Fitting an antibody to the loops of a cytochrome c

A surface made largely of loops poses an awkward chemical problem. This site on a cytochrome c from Burkholderiales mixes glycines, prolines and exposed backbone with a few greasy and acidic side chains. A binder has to cover the greasy parts without stranding polar groups away from water.

The target sequence: MPRFRLRTVRWYGIVLGGGALLLPCAFAQAQTPDPAQLAEGKLLFQKQANPACATCHTLKDAGSTGAIGPNLDDTGPSKDDIRGVLHSGLGAMPQFDDHLSKDQIDALVNYVFWATHPH

The starting antibody Fv: VH: EVQLVQSGAEVKKPGSSVKVSCKASGYTSRIYDDSWVRQAPGQGLEWMGVINPLFRFTNYAQKFQGRVTITADESTSTAYMELSSLRSEDTAVYYCAREVGGDGGSKIYWGQGTLVTVSS VL: NFMLTQPHSVSESPGKTVTISCTRSSGSIGDNKVQWYQQRPGSAPTTVIYENSKRMSGVPDRFSGSIDSSSNSASLTISGLKTEDEADYYCQSHGFDGTSMVFGGGTKLTVL

Co-folded model of the target and the binder:
Amino acid sequence: MPRFRLRTVRWYGIVLGGGALLLPCAFAQAQTPDPAQLAEGKLLFQKQANPACATCHTLKDAGSTGAIGPNLDDTGPSKDDIRGVLHSGLGAMPQFDDHLSKDQIDALVNYVFWATHPH
Amino acid sequence: EVQLVQSGAEVKKPGSSVKVSCKASGYTSRIYDDSWVRQAPGQGLEWMGVINPLFRFTNYAQKFQGRVTITADESTSTAYMELSSLRSEDTAVYYCAREVGGDGGSKIYWGQGTLVTVSS
Amino acid sequence: NFMLTQPHSVSESPGKTVTISCTRSSGSIGDNKVQWYQQRPGSAPTTVIYENSKRMSGVPDRFSGSIDSSSNSASLTISGLKTEDEADYYCQSHGFDGTSMVFGGGTKLTVL
Repeated sequence: MPRFRLRTVRWYGIVLGGGALLLPCAFAQAQTPDPAQLAEGKLLFQKQANPACATCHTLKDAGSTGAIGPNLDDTGPSKDDIRGVLHSGLGAMPQFDDHLSKDQIDALVNYVFWATHPH
Repeated sequence: EVQLVQSGAEVKKPGSSVKVSCKASGYTSRIYDDSWVRQAPGQGLEWMGVINPLFRFTNYAQKFQGRVTITADESTSTAYMELSSLRSEDTAVYYCAREVGGDGGSKIYWGQGTLVTVSS
Repeated sequence: NFMLTQPHSVSESPGKTVTISCTRSSGSIGDNKVQWYQQRPGSAPTTVIYENSKRMSGVPDRFSGSIDSSSNSASLTISGLKTEDEADYYCQSHGFDGTSMVFGGGTKLTVL
């Protein structure tokens, strides 16, 4: 199946035949965000996380104006930083990975990163 | 456990500024807020402001807006609070308080305090 | 922001139980987690209770915290009082912005 992802893209294998080098496109799902995952993250942010992120945070892309927590438009955190705070909580911000699935956390992380950085 | 060590006591003239440092050690998380809290002689605790260096935000109590600046140097695990245009009523003990996220919840640790005396 | 109101002082005899209240003026006490700090004379505050009811490491189990939605208050309860418990006690929660600290006015505990 995904035998060919994440390989350093200079190899070449059996494909020795015709045109097996499709590296080009490959990659790098991490470089181009999956629109379905972004939509899932946005919906979690707006409504489905418990509590909803939008209740406490302002984020322009999400249309949220919550003022209980920091305005996220003024930040630029890494994905690891976003994941870290969702895991550990901090002050008024609760832990989320105790009740959201790994895929839901990934979607939130990718959405918040995308929404807080140039794109 | 997190330990916070603050800079030493200072005596300042009215109209000057003071900058107090707070160095953290003994923690493993990058997820924290550093608040500054002061206590005038015989009085209660008064919040001045907070910094979160990882997420790059600050929030200041309205009373101190325009006179207080809170900064951090993540490479040395040190936070700073600078209060300008000092007056005699700024005489107080200044504390840093670090809130650290982690397993078991968010915990708050206190520095030992820094006495700032403002007199002519 | 809201205010947290504590009695100015409380006193009780060694071995007895005391409860220090912390009443919130607006919004629900349950909306923001409550911490309790102990401050002995001449010393920095130390955290004894965090997140409503959790004890910091090294704090004896005779210290307990609770919240009560009907009175919109938090309580610090100290049983088996000892003379070393004599201190000022402050409640605190984050303000409406989630990052500020709102302190109660402090309660002086005297152990007679």

Every structure and binding outcome here was predicted by computer, and none was measured. Antibody residues carry H: for the heavy chain or L: for the light chain, target residues have no prefix, and numbering runs sequentially along each chain.

In the starting model, H:R30 formed a salt bridge with D81, and H:I31 lay against G84, V85 and L90. From the second heavy-chain binding loop, CDR-H2, H:L54 met D81, H:F55 met P77 and H:F57 met P70. L:H94 rested on G91, whose backbone formed a hydrogen bond with H:S106. Each trial was compared with the template, meaning the best design up to that point.

Trial 1 combined Y to V at position H:32 with G to L at position L:98, and predicted binding stayed about level. Position H:32 still only grazed L90. The leucine settled against C56, I68, G69 and A92, with a backbone hydrogen bond to A92. Elsewhere, hydrogen bonds to D74 and S88 appeared, while that from H:S106 vanished. The extra contact brought no clear benefit, and the template stayed.

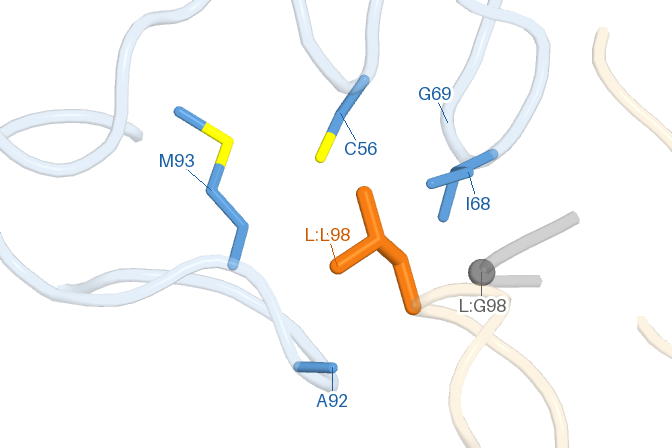
G to L at position L:98 beside C56, I68, G69 and A92, with the old side chain gray, the new one orange and target residues blue. Throughout, dashed lines are the polar contacts of just the one model drawn; the text counts only contacts that most of the models share.

Trial 2 paired I to W at position H:31 with G to Q at position H:101, giving a far poorer predicted binder. The isoleucine had fitted against G84, V85 and L90, and the glycine had skimmed S88, G89 and L90. The variant could not be placed reliably, so crowding by either larger residue is only a guess.

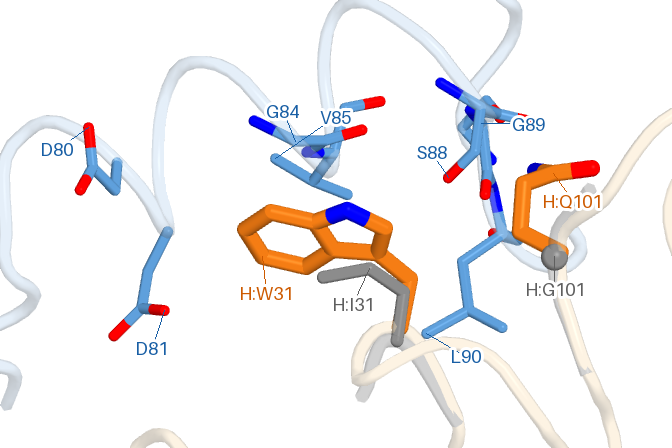
I to W at position H:31 and G to Q at position H:101, overlaid on the template's pose near G84, V85, S88 and L90.

In trial 3, V to L at position H:100 weakened the modelled interaction. Valine had made glancing contact with L90. The longer leucine may have fitted the loop less well, but its placement was too uncertain to tell.

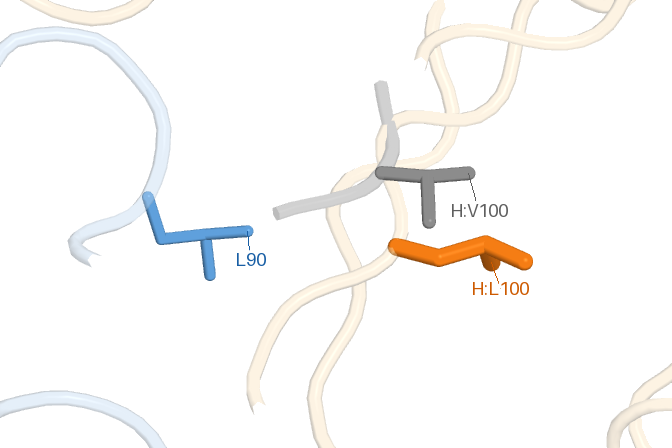
V to L at position H:100 near L90.

Trial 4, L to K at position H:54 with S to Q at position H:106, produced a poorer predicted binder. Lysine near D81 might suggest a salt bridge, but no dependable binding geometry emerged. Disturbing either the leucine's packing on D81 or the serine's bond to G91 could have been responsible.

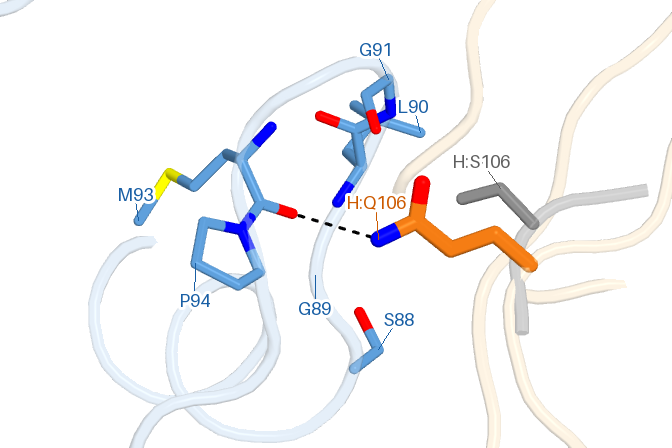
S to Q at position H:106 near G89, L90 and G91.

Trial 5 made F to M at position H:55 and S to N at position H:106, and the modelled interaction again got weaker. The ring on P77 and the hydroxyl near G91 were replaced together, and the resulting complex was too uncertain to implicate either.

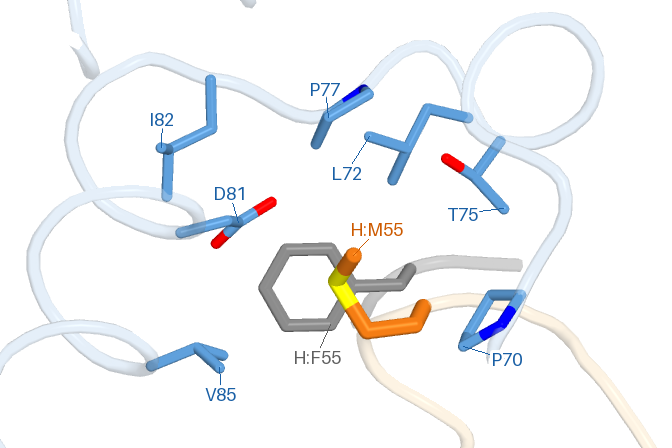
F to M at position H:55 among P70, L72, P77 and V85.

Trial 6, D to Y at position L:97, gave a far better predicted binder and became the template. Aspartate had hardly reached I68, whereas tyrosine lay against it. An aromatic ring plausibly suits that hydrophobic neighbour better than a carboxylate does. H:F57 also gained G69, L:H94 gained A92, and the H:G102 backbone bonded to S88, while H:S106 lost its bond.

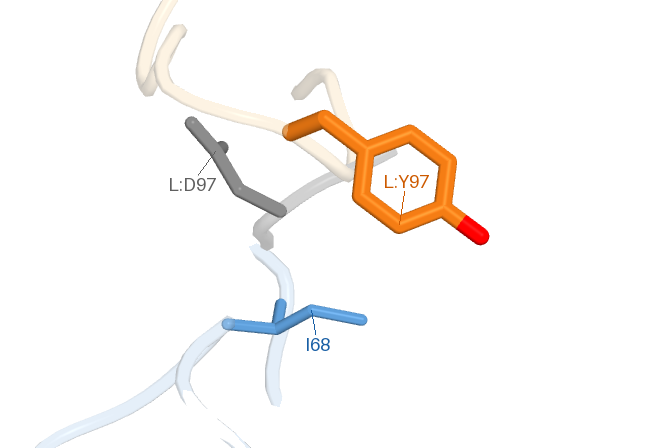
D to Y at position L:97 beside I68, with the earlier binder overlaid on the new pose.

In trial 7, K to P at position L:33 made the modelled interaction much weaker. Lysine had brushed Q95, while proline held no lasting contact. So small a lost contact suggests another cost, perhaps distortion of CDR-L1 by proline's rigid backbone.

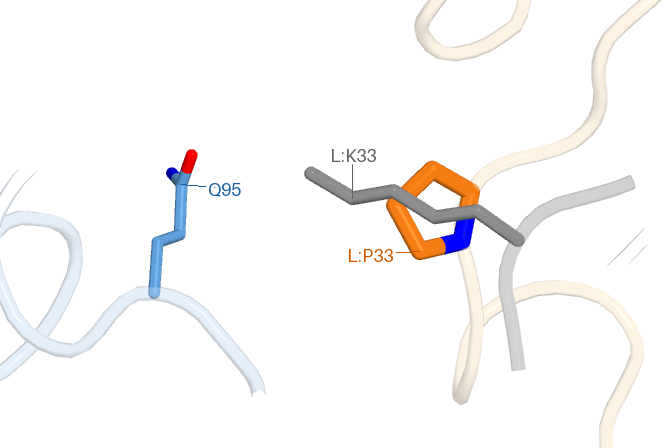
K to P at position L:33 near Q95.

Trial 8 joined Y to G at position H:32 with L to I at position H:54, yielding a much poorer predicted binder. The contacts do not explain it, since H:32 still grazed L90 and H:54 still met D81. Glycine may have loosened its loop, or isoleucine's branching may have fitted badly.

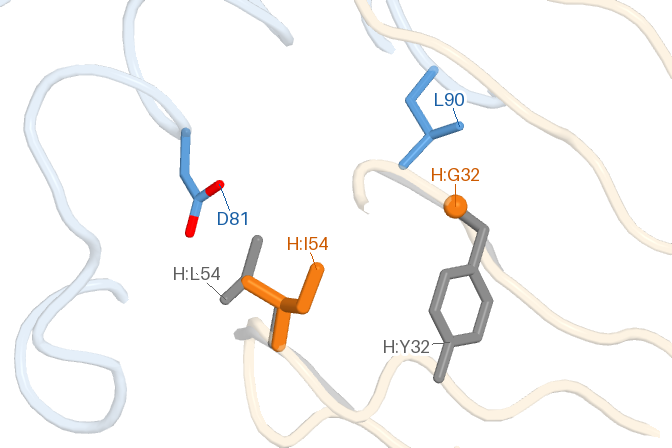
L to I at position H:54 and Y to G at position H:32, with D81 and L90.

Trial 9 introduced G to T at position H:105 and T to N at position L:99, and the modelled interaction got stronger. Neither old residue had engaged the target consistently. Now H:T105 brushed S88, and L:N99 lay on G91 and hydrogen-bonded to the A92 backbone. The H:G104 backbone also bonded to H87. Small polar residues seem suited to these exposed stretches, though neither mutation was tested alone. Both entered the template.

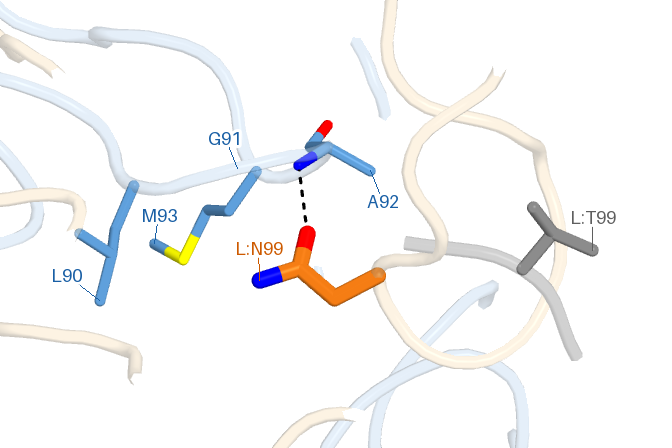
T to N at position L:99 near G91 and A92, with the earlier binder overlaid on the new pose.

Trial 10, G to S at position H:102, left predicted binding essentially unchanged and was not kept. A backbone hydrogen bond to S88 gave way to a light touch, suggesting that this particular bond was dispensable.

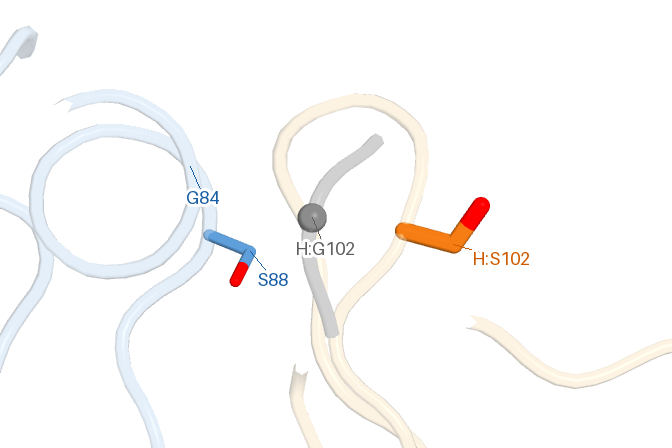
G to S at position H:102 near G84 and S88.

Trial 11 combined D to I at position H:33 with N to M at position L:32, and the modelled interaction held steady. Isoleucine rested on L90 as aspartate had, while methionine turned a faint contact with A92 into closer packing. The template remained.

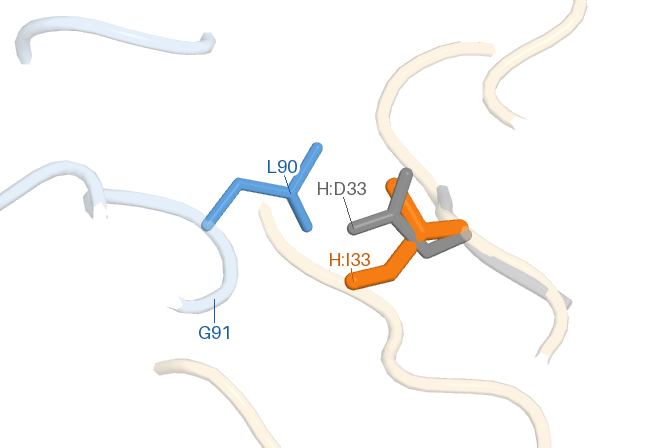
D to I at position H:33 beside L90 and G91.

Trial 12 took D to I at position H:33 alone, giving a comparable predicted binder that was also set aside. The L90 contact persisted and H:F55 reached V85, but trading charge for hydrocarbon brought no evident advantage here.

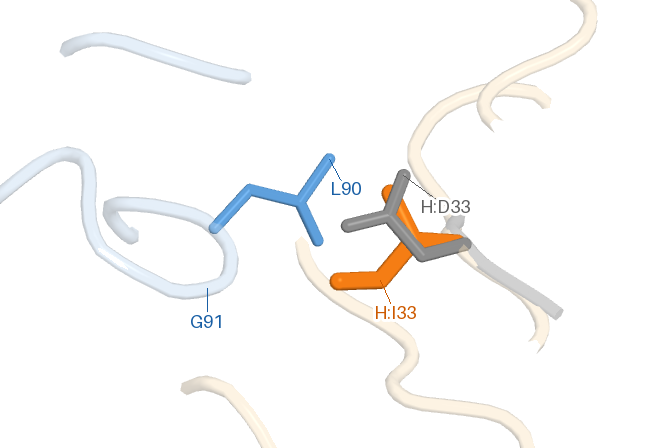
D to I at position H:33 as a single mutation, with L90 and G91.

Trial 13 took N to M at position L:32 alone, again with little change in predicted binding or reason to keep it. Methionine lay against A92, while H:R30 lost some packing on D81. The pair in trial 11 therefore did not appear to hide a gain cancelled by a loss.

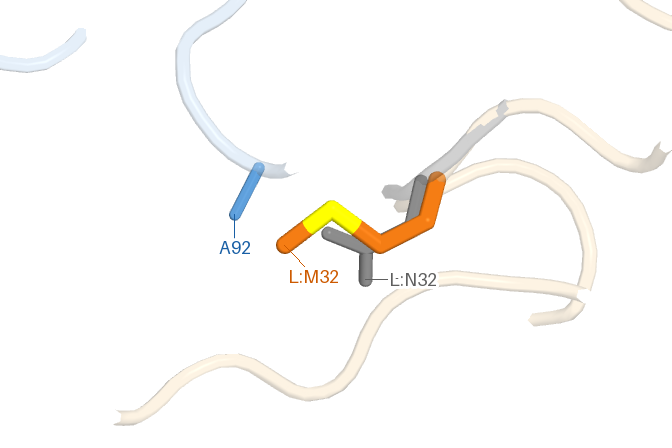
N to M at position L:32 beside A92.

Trial 14, G to A at position H:101 with G to D at position L:95, made a better predicted binder, and both were carried forward. Their own contacts stayed faint, H:101 with S88, G89 and L90, and L:95 with A92. However, the backbones of H:D103 and H:G104 bonded to S88 and H:F57 reached I68, while H:I31 left L90 and L:N99 lost its bond to A92. Replacing either flexible glycine may have settled a loop into a more suitable shape.

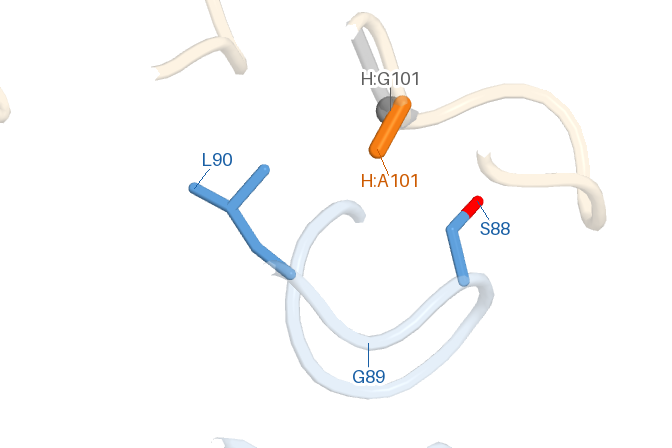
G to A at position H:101 near S88, G89 and L90.

In trial 15, F to T at position H:57 weakened the modelled interaction. The ring had spanned I68, G69 and P70, but threonine reached only P70, and H:F55 lost L72. Threonine was probably too small to cover this stretch.

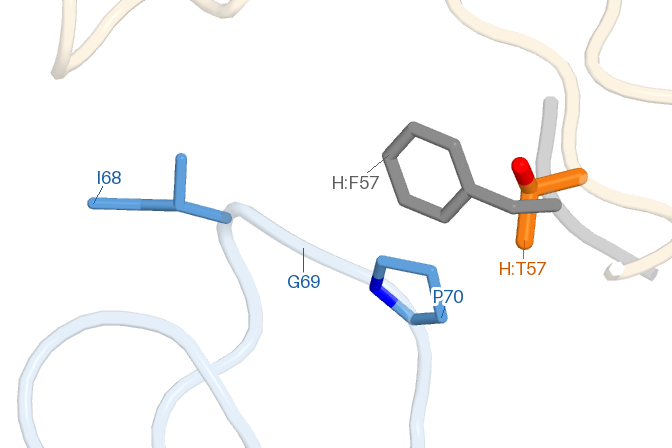
F to T at position H:57 beside I68, G69 and P70.

Trial 16 paired I to V at position H:31 with F to K at position H:57, producing a far poorer predicted binder. Valine kept V85 and picked up L90 but gave up D81 and G84. Lysine kept G69 and P70 and bonded to the A67 backbone, but lost I68, which L:Y97 now touched. The new contacts apparently could not repay the lost packing, though either mutation may bear the blame.

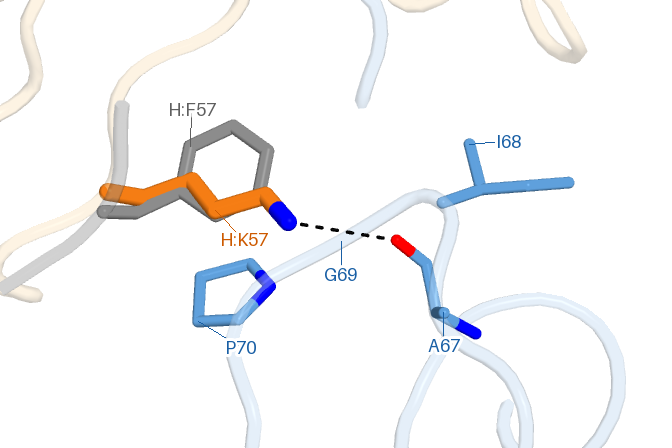
F to K at position H:57 with A67, I68, G69 and P70.

The best design overall came from trial 14 and was a far better predicted binder than the start. It carried H:A101, H:T105, L:D95, L:Y97 and L:N99.

Its sequence: VH: EVQLVQSGAEVKKPGSSVKVSCKASGYTSRIYDDSWVRQAPGQGLEWMGVINPLFRFTNYAQKFQGRVTITADESTSTAYMELSSLRSEDTAVYYCAREVAGDGTSKIYWGQGTLVTVSS VL: NFMLTQPHSVSESPGKTVTISCTRSSGSIGDNKVQWYQQRPGSAPTTVIYENSKRMSGVPDRFSGSIDSSSNSASLTISGLKTEDEADYYCQSHDFYGNSMVFGGGTKLTVL

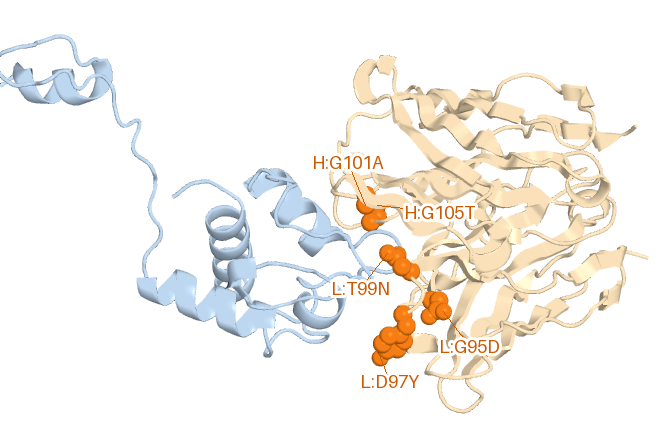
The final complex, with the target pale blue, the binder pale orange and side chains that differ from the start as orange spheres.

The predictions favored keeping a largely hydrophobic heavy-chain patch: H:I31 on G84 and V85, H:L54 on D81 beside the H:R30 salt bridge, and aromatic rings at H:55 and H:57 around P77 and I68 to P70. They also favored compact CDR-H3 residues, with backbone bonds to H87 and S88 and with H:E99 bonding to G91. On the light chain, the final model placed L:K33 at Q95, L:H94 on G91 and A92, L:F96 on P51 and C56, and the polar L:N99 at the I68 backbone. Tyrosine in place of aspartate at L:97 was the clearest single gain, although its I68 contact was not prominent in that model.

The predictions argued against proline at L:33, leucine at H:100 and losing the ring at H:57. Less certainly, because they came in pairs, they disfavored resizing H:31, glycine at H:32, glutamine at H:101 and the replacements tried at H:54, H:55 and H:106. Extra hydrophobic bulk at H:33 or L:32 made little difference.